Mutations in a minibinder against an endonuclease from Pithovirus LCPAC404

The surface that the binder covered on this Pithovirus LCPAC404 endonuclease consisted of a short stretch of strand, several loops and the ends of two helices. It mixed hydrophobic side chains with polar and charged ones. The binder was a 64-residue miniprotein of three helices.

Target sequence, possibly one domain of the protein: MHLPIKEIAVRKEIESAFPNIFIFNEGIIISNGENIYYPDMRAHFKMCVFIIEIDEGQHKGYDMKKEKIRIMKIYEAVEKNIVLLRFNPDEYIEDEEIKNSNMTKRYEVLNNKIKEVIDKIKGGYVFSEWLTEYKLFFDDGSKLENDTSICCSGFSITAKRRCLMKVTKEGEFCYRHKSQSTS

Starting binder: MTREEKFSAFQEAVARALNGTAGLSDEKLRKKLEKVYKEFKKIAGDDKELLELMKAYIEIVLNN

Co-folded model of the target and the binder:
């Protein structure tokens, strides 16, 4: 089954909580009526454009330079400052632990944040930066509790990254990757 | 076109009309958006629910 099921569920929650405010999956028309960019959800106001993006897996593996360029081009097209809210429906790291709270709790936080942004706009708050970005349920920058751990020097072909098996000394290989040792 | 499709098209037309309007007074901006409403009123026809949605949407945009 394809992956957009979580995105669809989040869209339904937002439309239910904030009916008829957001445009869903419609392009931003730049010239001659052609759509070029497709934010997940957007609301256009007098002074800003509020964009909500559903970042499954925090979009880890995306080229973040290309993402920033995409947002900059949207900014150029709408000629208004952008308020961007990124929502991760998947696991994340907080306080050195993996968190994966249930969606009911996450929707409460999400809806409260959307309401907060809309209330600021209604109250005349000026978003002075070309881009104001909020991230919900993203890694906080802490390391998992084994941040002093020494990892295997091997490469995991399946994961396409350095092996995460614990070893006692830097340069050692775990039992799975002993054959990659060259000394 | 379905009602949903007509409303989405209206929202997009409002979004386009809002491009580059930072220097407009609220009165001029309202006049600009009322022109979009009049164009889409022809498309909405006798659909009173759609007409009320469109009016409510303009007020959301102008009051935020």
């Amino acid at each position: 089954m394809h992956l957009p099921i979580k995105e669809i569920a989040v869209r339904k929650e937002i439309e239910s909580a904030f009916p008829n405010i957001f445009i869903f999956n419609e392009g931003i028309i730049i010239s001659n009526g052609e759509n070029i960019y497709y934010p997940d959800m957007r609301a256009h106001f007098k002074m800003c454009v509020f964009i909500i993006e559903i970042d499954e897996g925090q979009h880890k593996g995306y080229d973040m330079k290309k993402e920033k360029i995409r947002i900059m081009k949207i900014y150029e097209a709408v000629e208004k400052n952008i308020v961007l809210l990124r929502f991760n429906p998947d696991e994340y790291i907080e306080d050195e632990e993996i968190k994966n709270s249930n969606m009911t709790k996450r929707y409460e936080v999400l809806n409260n944040k959307i309401k907060e942004v809309i209330d600021k706009i209604k109250g005349g708050y000026v978003f002075s930066e070309w881009l104001t970005e909020y991230k919900l349920f993203f890694d906080d920058g802490s390391k998992l509790e084994n941040d002093t751990s020494i990892c295997c020097s091997g490469f995991s072909i399946t994961a396409k990254r350095r092996c995460l098996m614990k070893v006692t000394k830097e340069g050692e290989f775990c039992y799975r990757h002993k054959s990659q040792s060259t000394s | 076109m379905t009602r949903e499709e007509k409303f989405s098209a209206f929202q997009e037309a409002v979004a386009r009309a809002l491009n580059g309007t930072a220097g407009l007074s609220d009165e001029k901006l309202r006049k600009k958006l009322e022109k979009v409403y009049k164009e889409f009123k022809k498309i909405a026809g006798d659909d009173k629910e759609l007409l009320e949605l469109m009016k409510a949407y303009i007020e959301i945009v102008l009051n935020n």

Every structure here was predicted, and every binding outcome was inferred from those predictions, with nothing measured. Each round mutated the best design so far, called the parent, and mutations were carried forward only when the variant outperformed it.

1. Predicted binding strength with isoleucine in place of Leu18 was far lower than for the parent. In the binder's first helix, Leu18 had rested against target His44 and hydrogen-bonded through its backbone to target Lys80. The variant could not be placed reliably on the target. Isoleucine branches closer to the backbone, which may have disturbed the fit in this particular parent.

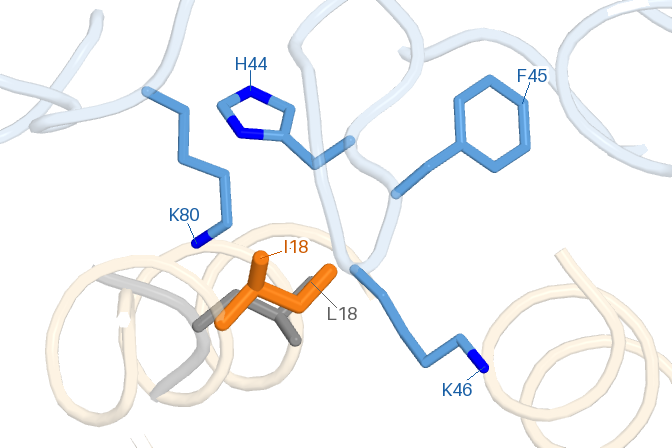
Isoleucine (orange) in place of Leu18 (gray), overlaid on the parent's pose, with target His44, Phe45, Lys46 and Lys80 (blue). The close-ups each come from a single predicted structure, whose polar contacts are dashed; the discussion ignores those that don't recur across predictions.

2. The variant with valine in place of Tyr57 was predicted to engage the target much less strongly than the parent did. Tyr57, in the third helix, had only grazed target Asn20, Ile21 and Ile23, and the variant's position was uncertain. Such light contacts did not explain the loss, though the large ring may have supported the binder's own fold.

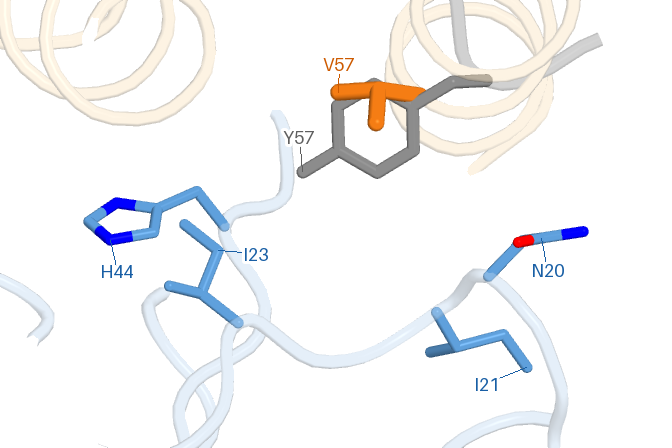
Valine in place of Tyr57, with target Asn20, Ile21, Ile23 and His44.

3. This round put serine in place of Gln11, isoleucine in place of Glu12, glutamate in place of Asp26 and threonine in place of Leu62, and the modelled hold became looser. In the first helix, Gln11 had lain against target Ile23 and Glu12 had formed a salt bridge with target Arg42. Binder Asp26 and Leu62, in the second and third helices, had both held target Lys46. No dependable pose emerged, and no single mutation could be blamed.

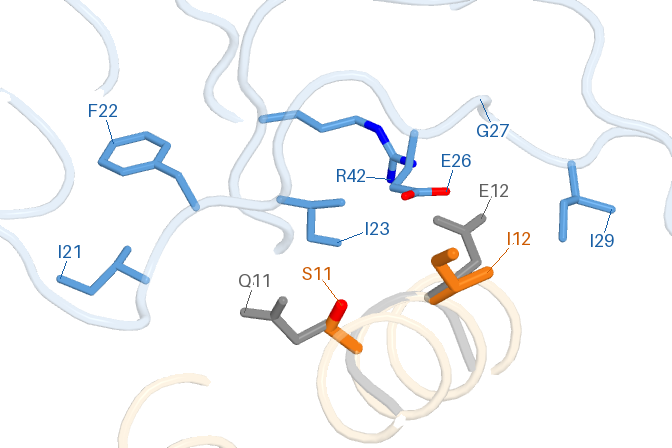
Isoleucine in place of Glu12 and serine in place of Gln11, overlaid on the parent's pose, with target Ile23, Glu26 and Arg42.

4. Histidine in place of Ala15 was predicted to leave the binder far less able to bind. The alanine's methyl group, on the first helix, had sat against His44 in the target's strand. A ring may have been hard to accommodate there, although the variant's placement was too uncertain to show a clash.

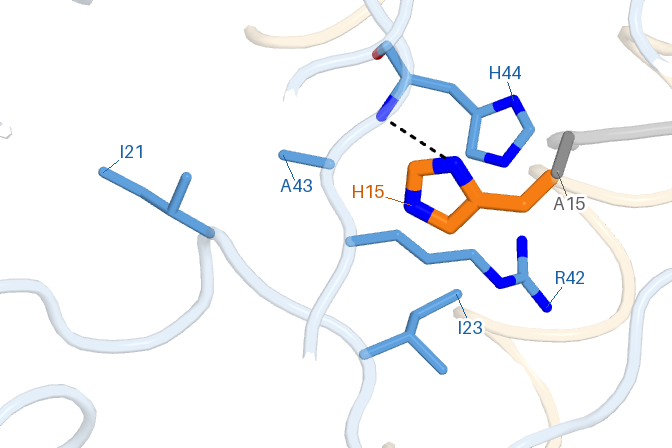
Histidine in place of Ala15, with target Ile23, Arg42 and His44.

5. With glutamine in place of Ala15, the binder was expected to bind much less avidly. Again, no clear arrangement replaced the packing against target His44. Since a flexible side chain also fared badly, the site probably suited something small and nonpolar.

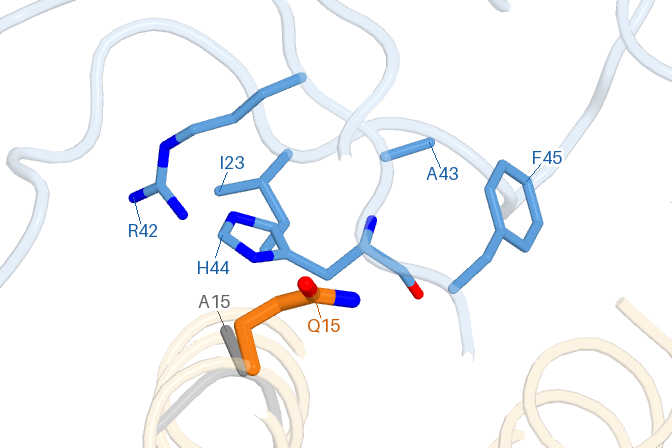
Glutamine in place of Ala15, overlaid on the parent's pose, with target Arg42, His44 and Phe45.

6. Computed binding strength with glutamine in place of Asn64 was lower than for the parent. Asn64, the binder's last residue, had nestled against target Phe45 and Lys122. Glutamine carries the same amide one carbon farther out, so the shorter reach may have fitted better, but the new contacts could not be established.

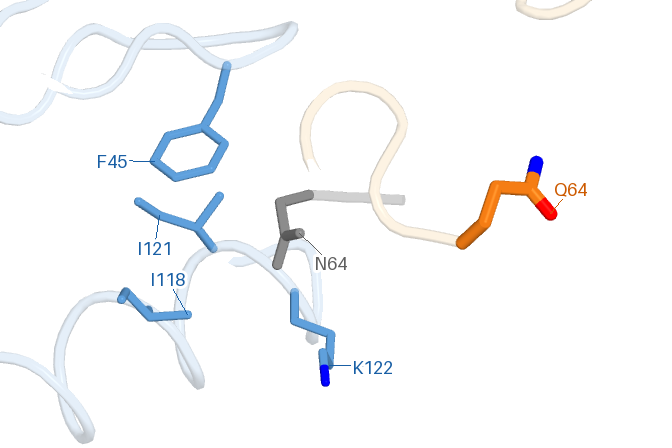
Glutamine in place of Asn64, overlaid on the parent's pose, with target Phe45, Ile121 and Lys122.

7. In the model, the variant with glutamine in place of Asp26 engaged the target far less strongly than the parent did. Asp26, in the second helix, had formed a salt bridge with target Lys46. The variant had no trustworthy pose, but a neutral amide cannot pair charges with lysine, which was a plausible cause.

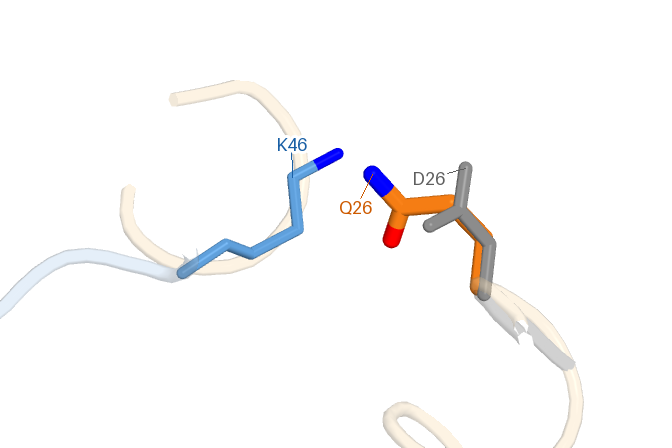
Glutamine in place of Asp26, overlaid on the parent's pose, with target Lys46.

8. The mutation was leucine in place of Gln11, and the predicted effect was a looser hold. Gln11 had leaned on target Ile23 from the first helix, while the leucine's contacts remained unresolved. Leucine would ordinarily suit a hydrophobic neighbour, so the result suggested that glutamine's polar tip or shape mattered.

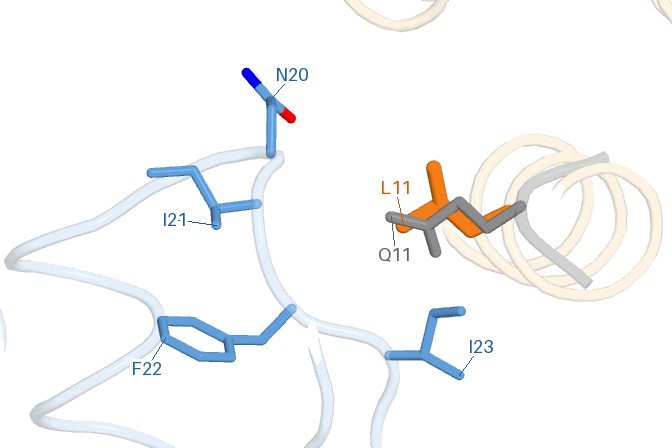
Leucine in place of Gln11, with target Asn20, Ile21, Phe22 and Ile23.

9. Tryptophan in place of Ala15, glutamate in place of Asp26, isoleucine in place of Leu53 and aspartate in place of Leu62 were together predicted to leave the binder less able to bind. Ala15 had met target His44, binder Asp26 and Leu62 had held target Lys46, and Leu53 in the third helix had brushed target Asn20. The variant's pose was unclear and the effects inseparable. The loss was milder than with either lone mutation of Ala15, so bulk at that position did not by itself set the penalty.

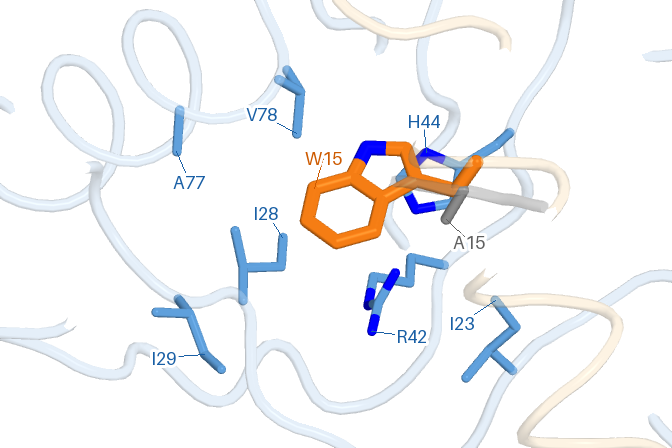
Tryptophan in place of Ala15, with target Ile29, Arg42, His44 and Val78.

10. With glutamate in place of Leu18, the binder was expected to bind far less avidly. The leucine's contacts with target His44 and Lys80 gave way to an ill-defined complex. Despite the nearby lysine, a charged group was probably a poor substitute for nonpolar packing.

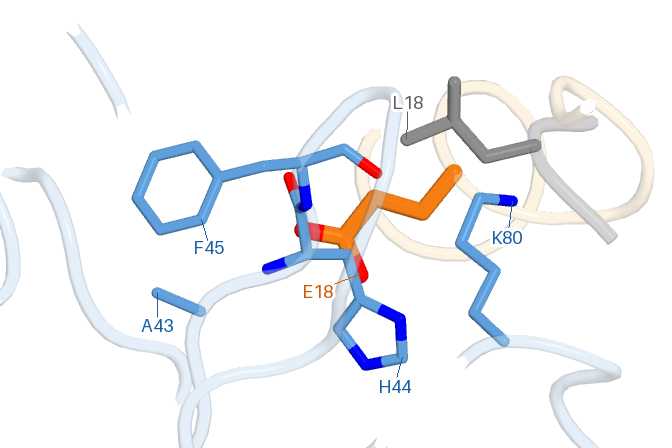
Glutamate in place of Leu18, overlaid on the parent's pose, with target His44, Phe45 and Lys80.

11. With phenylalanine in place of both Leu18 and Asn19, methionine in place of Gly20 and histidine in place of Asn64, predicted binding strength fell below the parent's. Leu18 had packed against target His44, and binder Asn64 against target Phe45 and Lys122. Asn19 and Gly20, in the loop after the binder's first helix, had skimmed the target from Ala77 to Lys80. The added bulk may have crowded these sites, but there was no reliable pose to check.

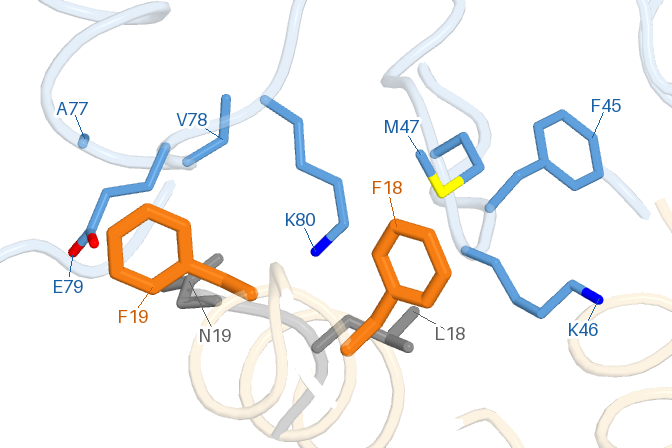
Phenylalanine in place of both Asn19 and Leu18, overlaid on the parent's pose, with target Phe45, Met47, Val78 and Lys80.

12. The variant with asparagine in place of Glu12 was predicted to engage the target more strongly than the parent did. At this first-helix position, the salt bridge to target Arg42 became a hydrogen bond. A shorter, neutral side chain may have suited a site that also lay near the acidic target Glu26. This variant became the parent.

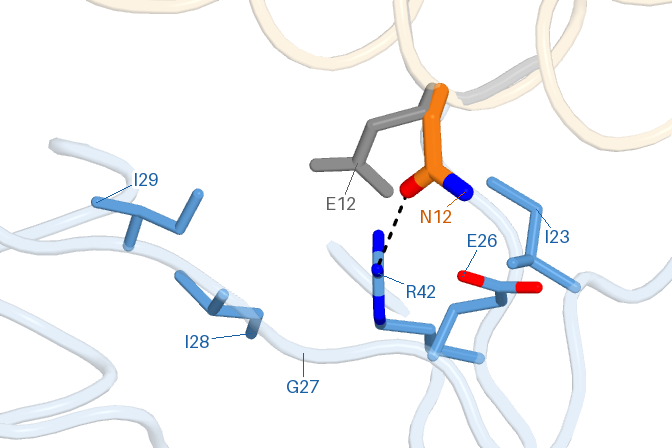
Asparagine in place of Glu12, with target Glu26, Gly27, Ile29 and Arg42.

13. This round put threonine in place of Ser8, valine in place of Asn12, histidine in place of Leu18 and arginine in place of Asn63, and the computed hold became much looser. Ser8 in the first helix and Asn63 in the third had made only glancing contact with target Glu26 and Lys122, respectively. Valine could not supply the side-chain hydrogen bond to target Arg42, and histidine altered a packing partner of target His44. Either might have contributed, but the variant could not be positioned with confidence.

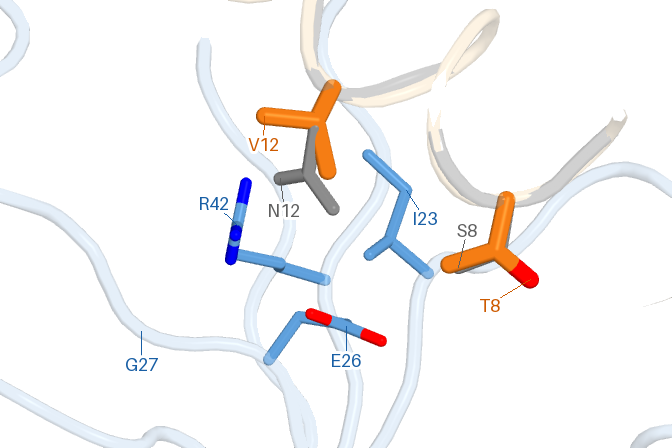
Valine in place of Asn12 and threonine in place of Ser8, overlaid on the parent's pose, with target Ile23, Glu26, Gly27 and Arg42.

14. Alanine in place of Gly20 was predicted to leave the binder much less able to bind. The loop glycine had scarcely reached target Val78 and Glu79, and the alanine's contacts were uncertain, so contacts explained little. Glycine permits backbone angles that other residues resist, and the loop may have needed them.

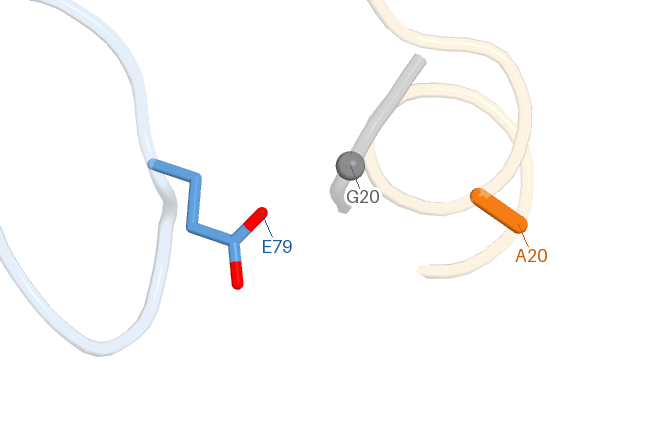
Alanine in place of Gly20, with target Glu79.

15. With arginine in place of Ser8, methionine in place of Arg16, glutamate in place of Lys28 and phenylalanine in place of Ile60, the binder was expected to bind far more avidly. In the first helix, Arg8 lay against target Phe24, whereas serine had only brushed target Glu26. Binder Met16 met target Ile29, where arginine had found no lasting partner. In the third helix, Phe60 turned marginal contacts into packing against target Ile21 and Phe45. Position 28, in the second helix, had no stable target contact before or after. Fuller coverage of hydrophobic residues probably helped, though no mutation was tested alone. All four were carried forward.

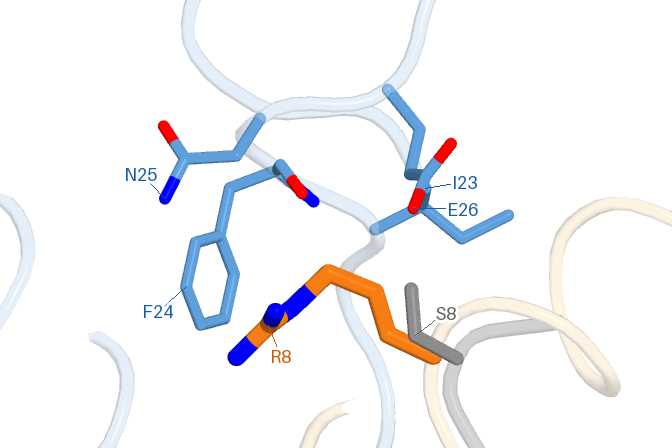
Arginine in place of Ser8, with target Ile23, Phe24, Asn25 and Glu26.

16. Modelled binding strength with methionine in place of Gln11 was far lower than for the parent. In this parent, Gln11 had hydrogen-bonded to the backbone of target Asn20 as well as touching target Ile23. Methionine packed along target Ile21, Phe22 and Ile23 but lacked that bond. Elsewhere, binder Asn64 gained contact with target Lys122, and binder Glu4 no longer lay near the like-charged target Glu15. These apparent benefits did not compensate, suggesting, as in round 8, that the amide mattered more than hydrophobic contact.

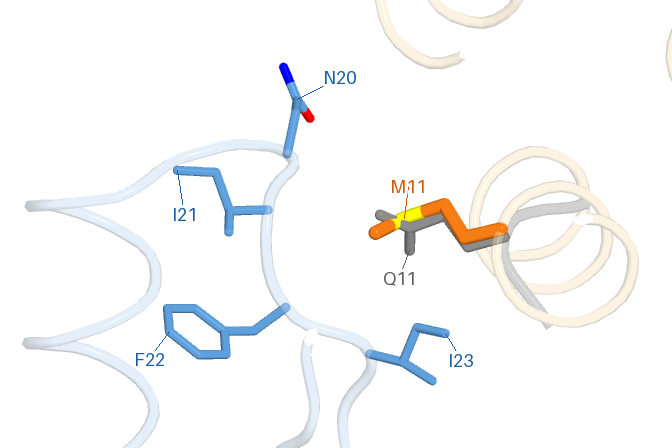
Methionine in place of Gln11, with target Asn20, Ile21, Phe22 and Ile23.

17. The variant with isoleucine in place of Leu18 was predicted to engage the target more strongly than the parent did, and it was kept. Isoleucine preserved both the packing against target His44 and the backbone hydrogen bond to target Lys80. The close approach of binder Glu4 to target Glu15 disappeared, but that had also happened in round 16, so the contacts did not clearly explain the gain. The same mutation had done badly in round 1, and the intervening mutations may have steadied the interface enough to accommodate it.

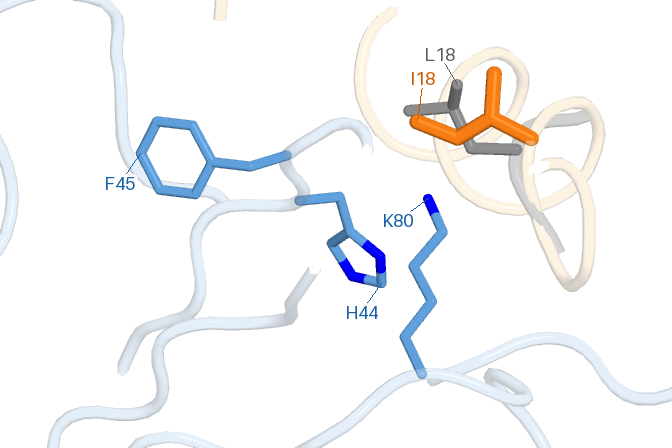
Isoleucine in place of Leu18, with target His44, Phe45 and Lys80.

The best design was that of round 17, with predicted binding far stronger than at the start and a confidently modelled interface. Its new residues were Arg8, Asn12, Met16, Ile18, Glu28 and Phe60.

Final binder: MTREEKFRAFQNAVAMAINGTAGLSDEELRKKLEKVYKEFKKIAGDDKELLELMKAYIEFVLNN

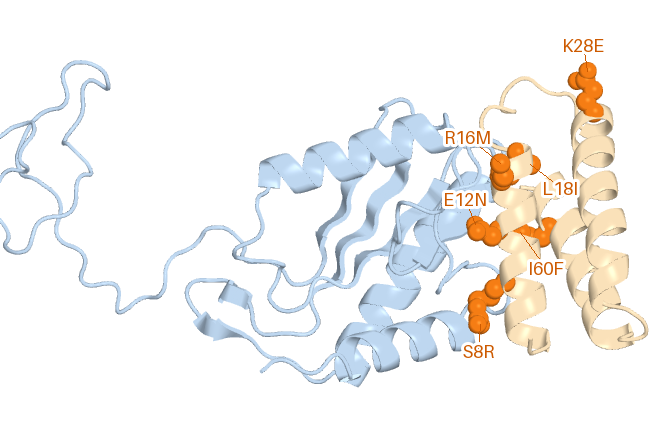
The whole final complex, with the target pale blue, the binder pale orange and the side chains that differ from the start as orange spheres.

The predictions favored a first helix that combined neutral amides with nonpolar packing. Binder Gln11 bonded to the backbone of target Asn20, and binder Asn12 to target Arg42 and the backbone of target Gly27. Target His44 was best served by alanine at binder position 15 and an aliphatic residue at 18, with isoleucine preferred only in the later parent. As a group, long or aromatic side chains at binder positions 8, 16 and 60 were favored, covering target Phe24, Ile29, and Ile21 with Phe45, respectively.

Elsewhere, the predictions favored holding target Lys46 with an aspartate at binder position 26 and the backbones of binder Leu62 and Asn64. They also favored keeping binder Tyr57 and Gly20, the latter in a loop that finally hydrogen-bonded to target Ala77 and Val78. The binder changes they argued against were hydrophobic replacements at 11, larger residues at 15 or 20, a negative charge at 18, loss of the charge at 26, a small side chain at 57 and a longer amide at 64.